Biochemist: The target is a STAS domain-containing protein: MTVTGPAQYHLLSLPDGSCETVSCLASVIRCRATVPTVIVDVTAVQRLSIDALAVLVRKAMRLHAADGQLLLAGPCPAVRKVIERTGTGPLLPVFTDSTAALRALAEDGRVWHHVELPAGRSALFAEPPPPEL

The starting binder is a nanobody, numbered sequentially rather than by an antibody scheme: EVQLVESGGRLVRTGGSLRLSCAASGFTDPINIFGWFRQAPGKEREVVAAINRNLGFIWHADSVKGRFTISRDNAKNTVYLQMNSLKPEDTAVYYCAAIVKPPPRYRAKFYWGQGTQVTVSS

Structure prediction before any mutation:
Amino acid sequence: MTVTGPAQYHLLSLPDGSCETVSCLASVIRCRATVPTVIVDVTAVQRLSIDALAVLVRKAMRLHAADGQLLLAGPCPAVRKVIERTGTGPLLPVFTDSTAALRALAEDGRVWHHVELPAGRSALFAEPPPPEL
Amino acid sequence: EVQLVESGGRLVRTGGSLRLSCAASGFTDPINIFGWFRQAPGKEREVVAAINRNLGFIWHADSVKGRFTISRDNAKNTVYLQMNSLKPEDTAVYYCAAIVKPPPRYRAKFYWGQGTQVTVSS
Repeated sequence: MTVTGPAQYHLLSLPDGSCETVSCLASVIRCRATVPTVIVDVTAVQRLSIDALAVLVRKAMRLHAADGQLLLAGPCPAVRKVIERTGTGPLLPVFTDSTAALRALAEDGRVWHHVELPAGRSALFAEPPPPEL
Repeated sequence: EVQLVESGGRLVRTGGSLRLSCAASGFTDPINIFGWFRQAPGKEREVVAAINRNLGFIWHADSVKGRFTISRDNAKNTVYLQMNSLKPEDTAVYYCAAIVKPPPRYRAKFYWGQGTQVTVSS
């Protein structure tokens, strides 16, 4: 069965795991995303609070309701452990890096294309270079 | 066949209480996360509460914190929403969602109930 719809994704970096920063990222996705699939590079995140995790879960649920998803790339062991202990992995799948996340998306047989977020008032969240398969 | 059946929605006065239930049947994999959503007339569907299977994650929206409590009974494959101190702004169709992760895809799959109407009169 072929999945229909856009095979496009946004790529963002999360600079830390505070509830404030994660809430800002969720707002940026809500206000500026043009497609409902987002890879978030979390390699810079040392800790993820339970409140911040709840924000990510809510965003992931919203994206899934729009036939999309939220993928986390590069979580350190502490972040992986929080997701494992809370059982939130089905909504917040984790990957070694953004290349692995893209490879997982491509398992549906489609070629997935990176799409830049439209410009906003602030460049609060970096868009790292898109991965190559 | 996979089904989610909500029940318990009705008309209730401001300050009243109501308990919603959602029974899941036909699932071959365990349901990882249950969620309650609601949609008021003319508004977008919003997440009200979510609960995972091992109870390590229980979350409520700020607008309902302290008034609503999500719970689940894994033996009955059922999720509940206890709604206390109801307000007119809680008036909405309430939807149950079940979230299952198929193994070969890293995309969660959402199953939706048909909804149950909650109306809170002033």

How does it sit?

Structural biologist: Structures and outcomes alike come from computation, not experiment. The binder's CDR2 lays F57 and W59 against the target helix bearing A54, V57 and R58. Binder F37, V47, A50 and F110 surround target M61, while I33, I99 and F110 meet target L91. From CDR3, Y106 reaches target P93, F95 and A104.

Biochemist: What does G to A at binder position 56 do?

Structural biologist: This CDR2 glycine only grazes target R85 and T86. Computed binding is essentially unchanged, so the starting design stays. Alanine makes the same glancing contacts, and binder Y106 loses its packing against target P93.

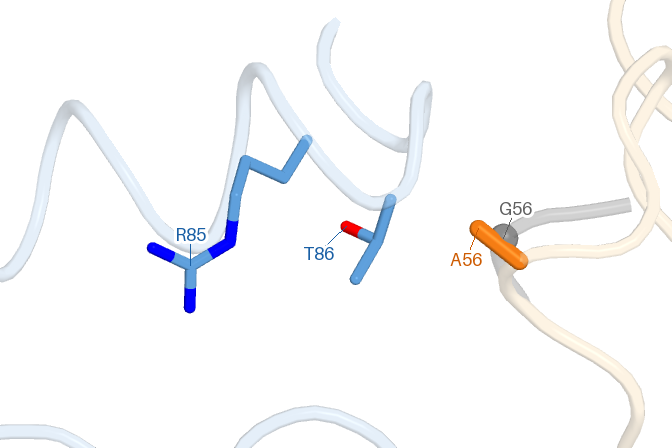
G to A at 56 beside target R85 and T86, with the old side chain gray, the new orange and target residues blue. These views use one predicted model apiece and draw its polar contacts as dashes; the text goes by what most predictions agree on, which may be fewer bonds.

Biochemist: And F to W at position 110?

Structural biologist: This CDR3 ring lies against target M61, H64 and L91. The candidate is disfavored by the calculation. It has no reliable placement, but the larger indole may crowd that site.

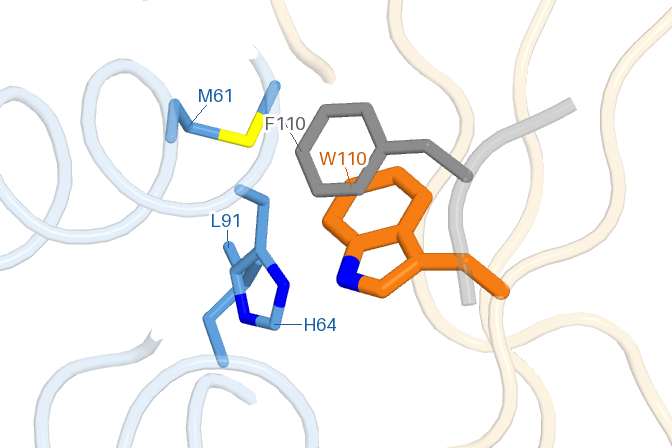
F to W at 110, with target M61, H64 and L91.

Biochemist: What about F to Y at position 57?

Structural biologist: The phenylalanine covers target A54, V57, T86 and T88. Computed binding goes down sharply, and the binding mode becomes uncertain. This largely nonpolar patch probably cannot satisfy a buried hydroxyl.

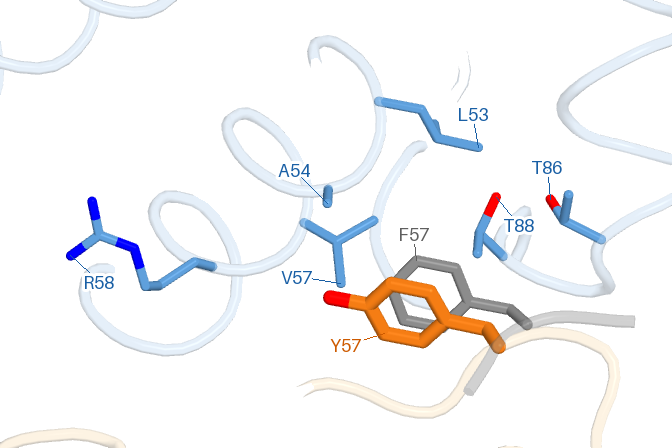
F to Y at 57, with target A54, V57, T86 and T88.

Biochemist: N to Y at position 52, with K to M at 101?

Structural biologist: In CDR2, N52 hydrogen-bonds to the backbone of target T86; in CDR3, K101 rests on target P90. The pair is strongly disfavored and cannot be placed confidently. Tyrosine may be too bulky, though either mutation could be responsible.

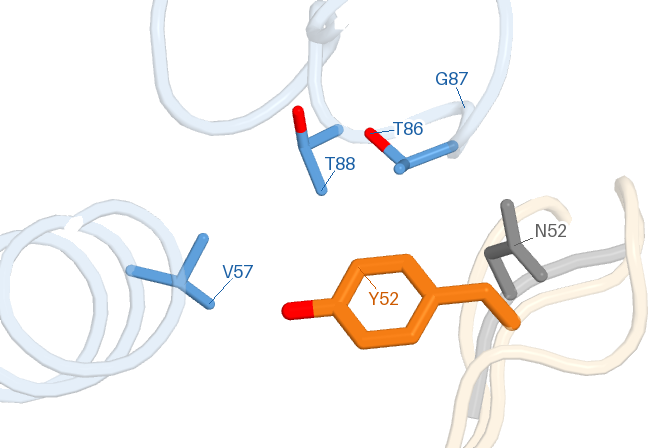
N to Y at 52, with target V57, T86, G87 and T88.

Biochemist: How about A to H at position 108?

Structural biologist: This CDR3 alanine's backbone hydrogen-bonds to target H64. Computed binding goes down. The new contacts are uncertain; perhaps an imidazole obstructs that close approach.

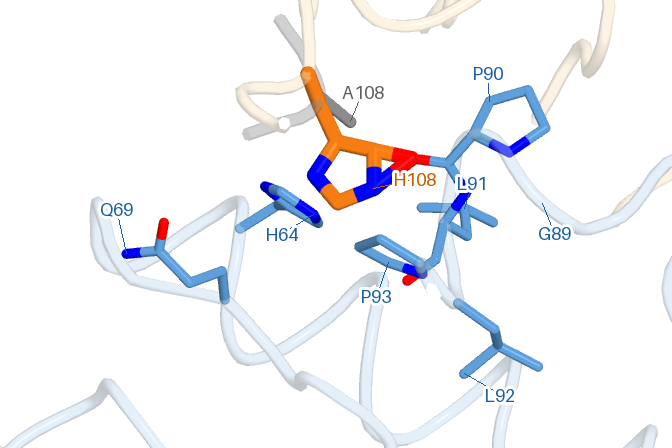
A to H at 108, with target H64, Q69, P90 and L91.

Biochemist: K to F at position 101, plus P to K at 104?

Structural biologist: The lysine lies on target P90, and the proline, also in CDR3, skims target E107. The calculation disfavors this candidate and gives no dependable structure. Losing proline could loosen the loop, but the two effects cannot be separated.

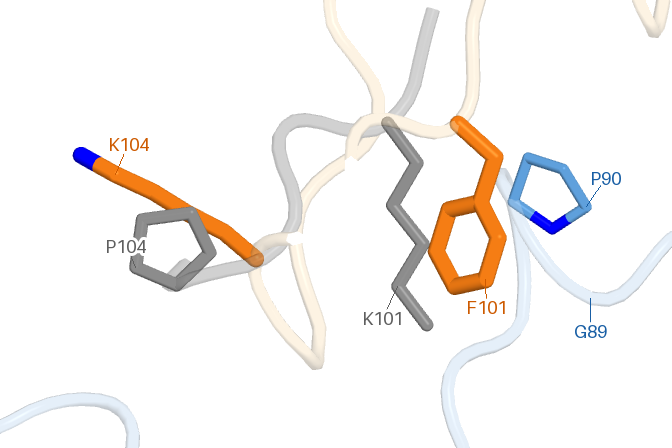
K to F at 101 and P to K at 104, with target G89 and P90.

Biochemist: What about G to A at position 56 with K to R at 109?

Structural biologist: The glycine brushes target R85 and T86, while the CDR3 lysine has no consistent partner. Computed binding goes up greatly, making this the best design so far. Alanine now packs against target T86, but arginine finds no lasting contact. Since alanine alone is neutral, arginine seems to matter, by itself or in combination; its contacts don't explain how.

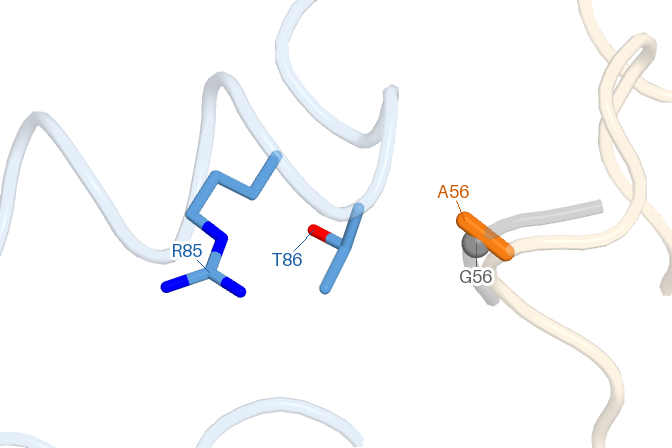
G to A at 56, with target R85 and T86.

Biochemist: Carrying both forward, what does A to R at position 50 do?

Structural biologist: This CDR2 alanine sits against target M61. The mutation is heavily disfavored, leaving no trustworthy pose. A long, charged side chain probably cannot fit the hydrophobic cluster around that methionine.

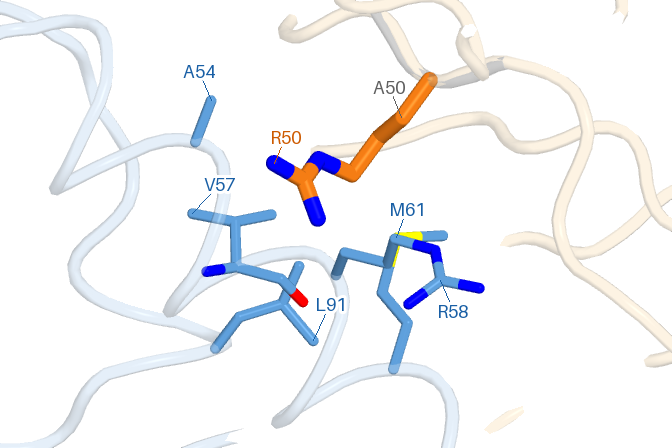
A to R at 50, laid onto the earlier design's pose, with target V57, R58 and M61.

Biochemist: And I to V at position 33?

Structural biologist: The isoleucine, in CDR1, touches target L91. Computed binding falls steeply. Valine still reaches that leucine, but binder F110 loses it, and binder Y106 loses target P93. One methyl group may support the surrounding packing.

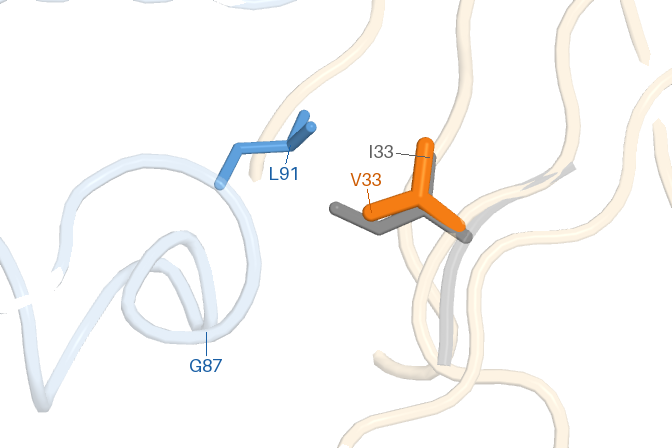
I to V at 33, with target G87 and L91.

Biochemist: Y to L at position 106?

Structural biologist: In the best design so far, the tyrosine hydrogen-bonds to target Q69 and packs against it, along with target L71, P93, F95, A104 and L105. The calculation strongly disfavors leucine. It keeps only F95 and A104, probably because it lacks the ring's breadth and the hydroxyl.

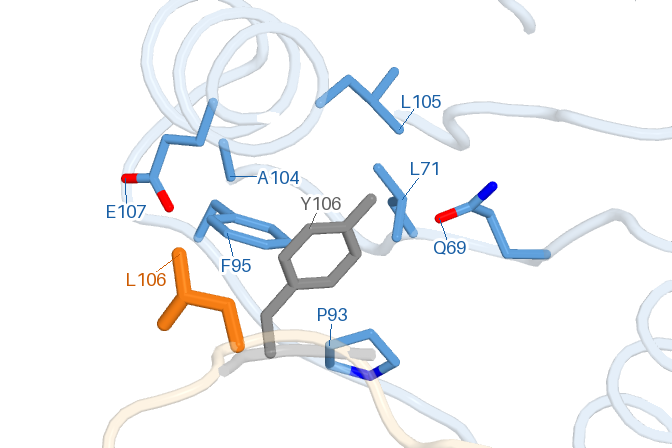
Y to L at 106, with target Q69, L71, P93, F95 and A104.

Biochemist: In CDR1, N to H at position 32 with F to M at 34?

Structural biologist: The asparagine leans on target P90; the phenylalanine has no regular target contact. Computed binding goes down substantially. Histidine still meets P90 and methionine stays uninvolved, so the contacts offer no explanation.

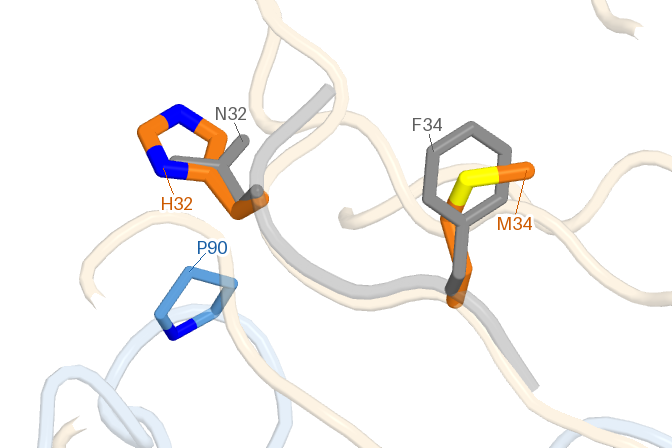
N to H at 32 and F to M at 34, with target P90.

Biochemist: In CDR2, L to E at position 55 with W to Y at 59?

Structural biologist: The leucine has no stable partner, while the tryptophan lies against target A54 and R58. This candidate is favored and becomes the best design so far. Tyrosine keeps that packing and adds a hydrogen bond to R58, while glutamate remains unengaged. The bond is a plausible cause, though neither mutation is tested alone.

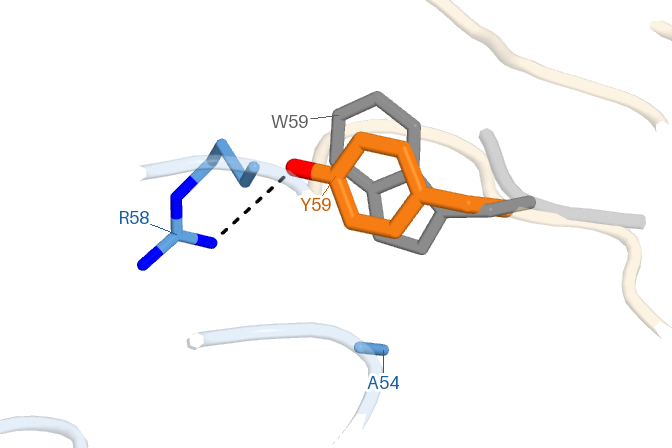
W to Y at 59, with target A54 and R58.

Biochemist: From there, G to T at position 35 and A to K at 56?

Structural biologist: The CDR1 glycine just reaches target M61, and the alanine rests on target T86. Computed binding drops sharply. Threonine makes no persistent contact, and lysine only skims target R85 and T86. Threonine might disturb the binder's own packing, or R85 might repel the lysine.

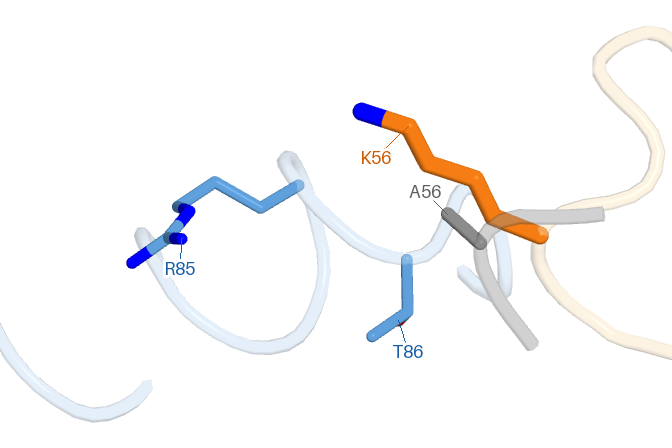
A to K at 56, with target R85 and T86.

Biochemist: What about N to S at position 52?

Structural biologist: The asparagine still bonds to the backbone of target T86. Computed binding goes up, and the mutation is kept. Serine preserves the hydrogen bond and packs against target G87. Binder N54 gains a hydrogen bond to the backbone of target R85, and binder F57 reaches target L53. The shorter side chain probably lets CDR2 settle closer.

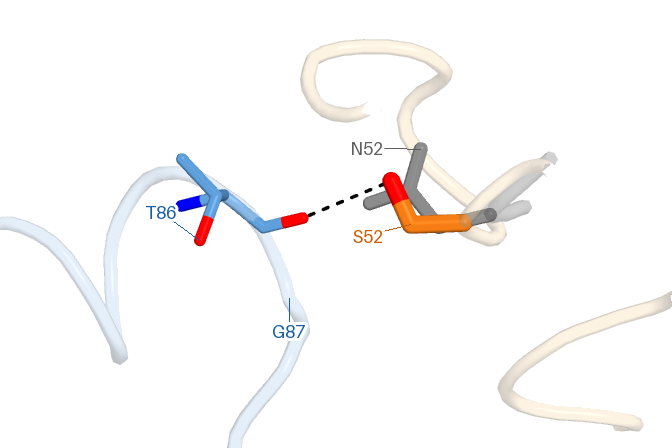
N to S at 52, with target T86 and G87.

Biochemist: And I to Y at position 33?

Structural biologist: The isoleucine's partner is target L91. Tyrosine is strongly disfavored. It hydrogen-bonds to the backbone of target G87 and T88 and touches T88, P90 and L91, but binder S52 loses target G87 and binder A108 loses target P90. Its bulk may displace the neighboring loops.

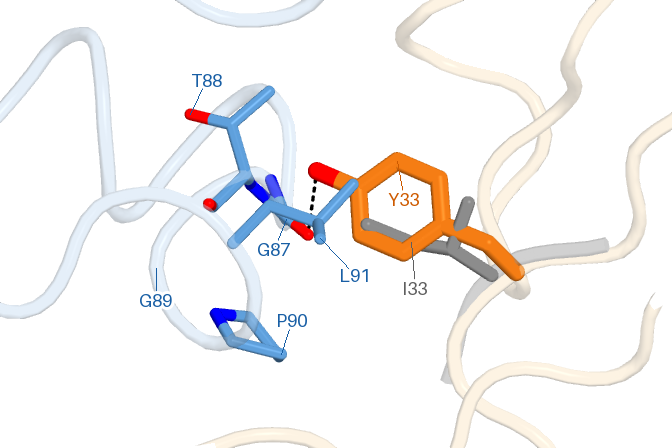
I to Y at 33, with target G87, T88, P90 and L91.

Biochemist: F to D at position 57?

Structural biologist: The ring now spans target L53, A54, V57, T86 and T88. Computed binding goes far down, with no convincing pose. Aspartate presumably sacrifices hydrophobic packing and puts charge on a nonpolar surface.

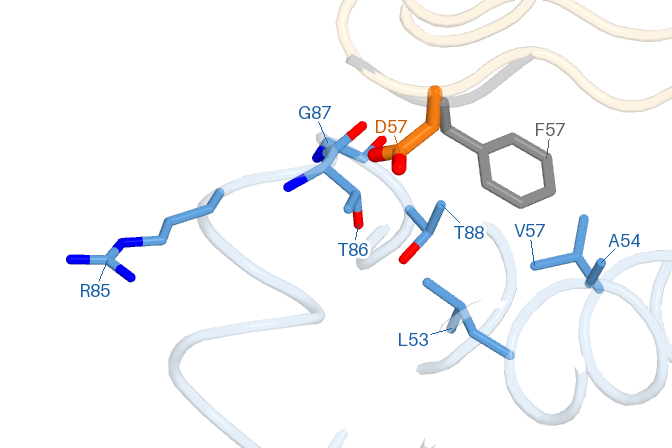
F to D at 57, laid onto the earlier design's pose, with target L53, A54, V57, T86 and T88.

Biochemist: D to F at position 29, with R to S at 105?

Structural biologist: Neither the CDR1 aspartate nor the CDR3 arginine steadily engages the target. The calculation is about indifferent, so the pair is not kept. Binder A108 loses target P90, but both replacements stay disengaged, which probably explains the tolerance.

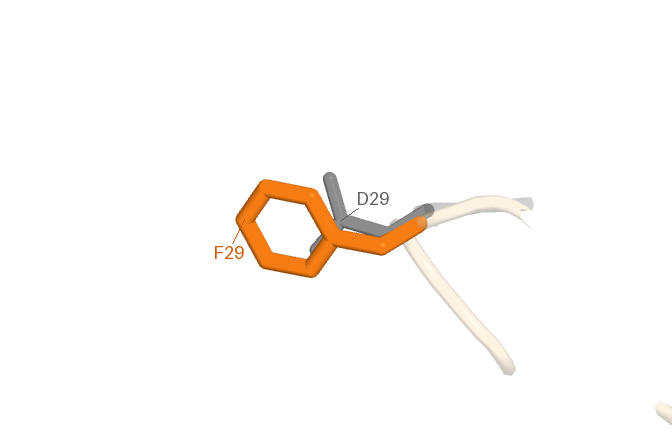
D to F at 29, with no target residue close enough to draw.

Biochemist: Which design is best overall?

Structural biologist: It is this one: EVQLVESGGRLVRTGGSLRLSCAASGFTDPINIFGWFRQAPGKEREVVAAISRNEAFIYHADSVKGRFTISRDNAKNTVYLQMNSLKPEDTAVYYCAAIVKPPPRYRARFYWGQGTQVTVSS

It carries N to S at 52, L to E at 55, G to A at 56, W to Y at 59 and K to R at 109. Its computed binding is far above the start's, and its interface is confidently predicted.

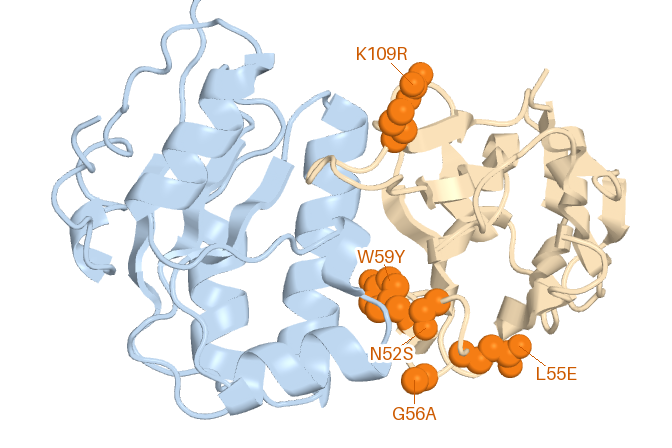
The final complex, target pale blue and binder pale orange, with side chains that differ from the start as orange spheres.

Biochemist: So what does this target want from a binder?

Structural biologist: The predictions favor closely fitted hydrophobic side chains around target M61 and L91: alanine at binder position 50, isoleucine at 33 and phenylalanine at 110. They also favor phenylalanine at 57 against the target helix, and tyrosine at 106, spanning the patch around target F95 while bonding to Q69.

Beside target T86, small residues are preferred: a hydrogen-bonding serine at 52 and alanine at 56, the latter favored together with arginine at 109. Tyrosine at 59, bonding to target R58, is favored alongside glutamate at 55.

The predictions argue against a hydroxyl or charge at 57, extra bulk at 33, 50, 108 or 110, and trimming 33 or 106. New hydrogen bonds appear to help only when the surrounding packing survives.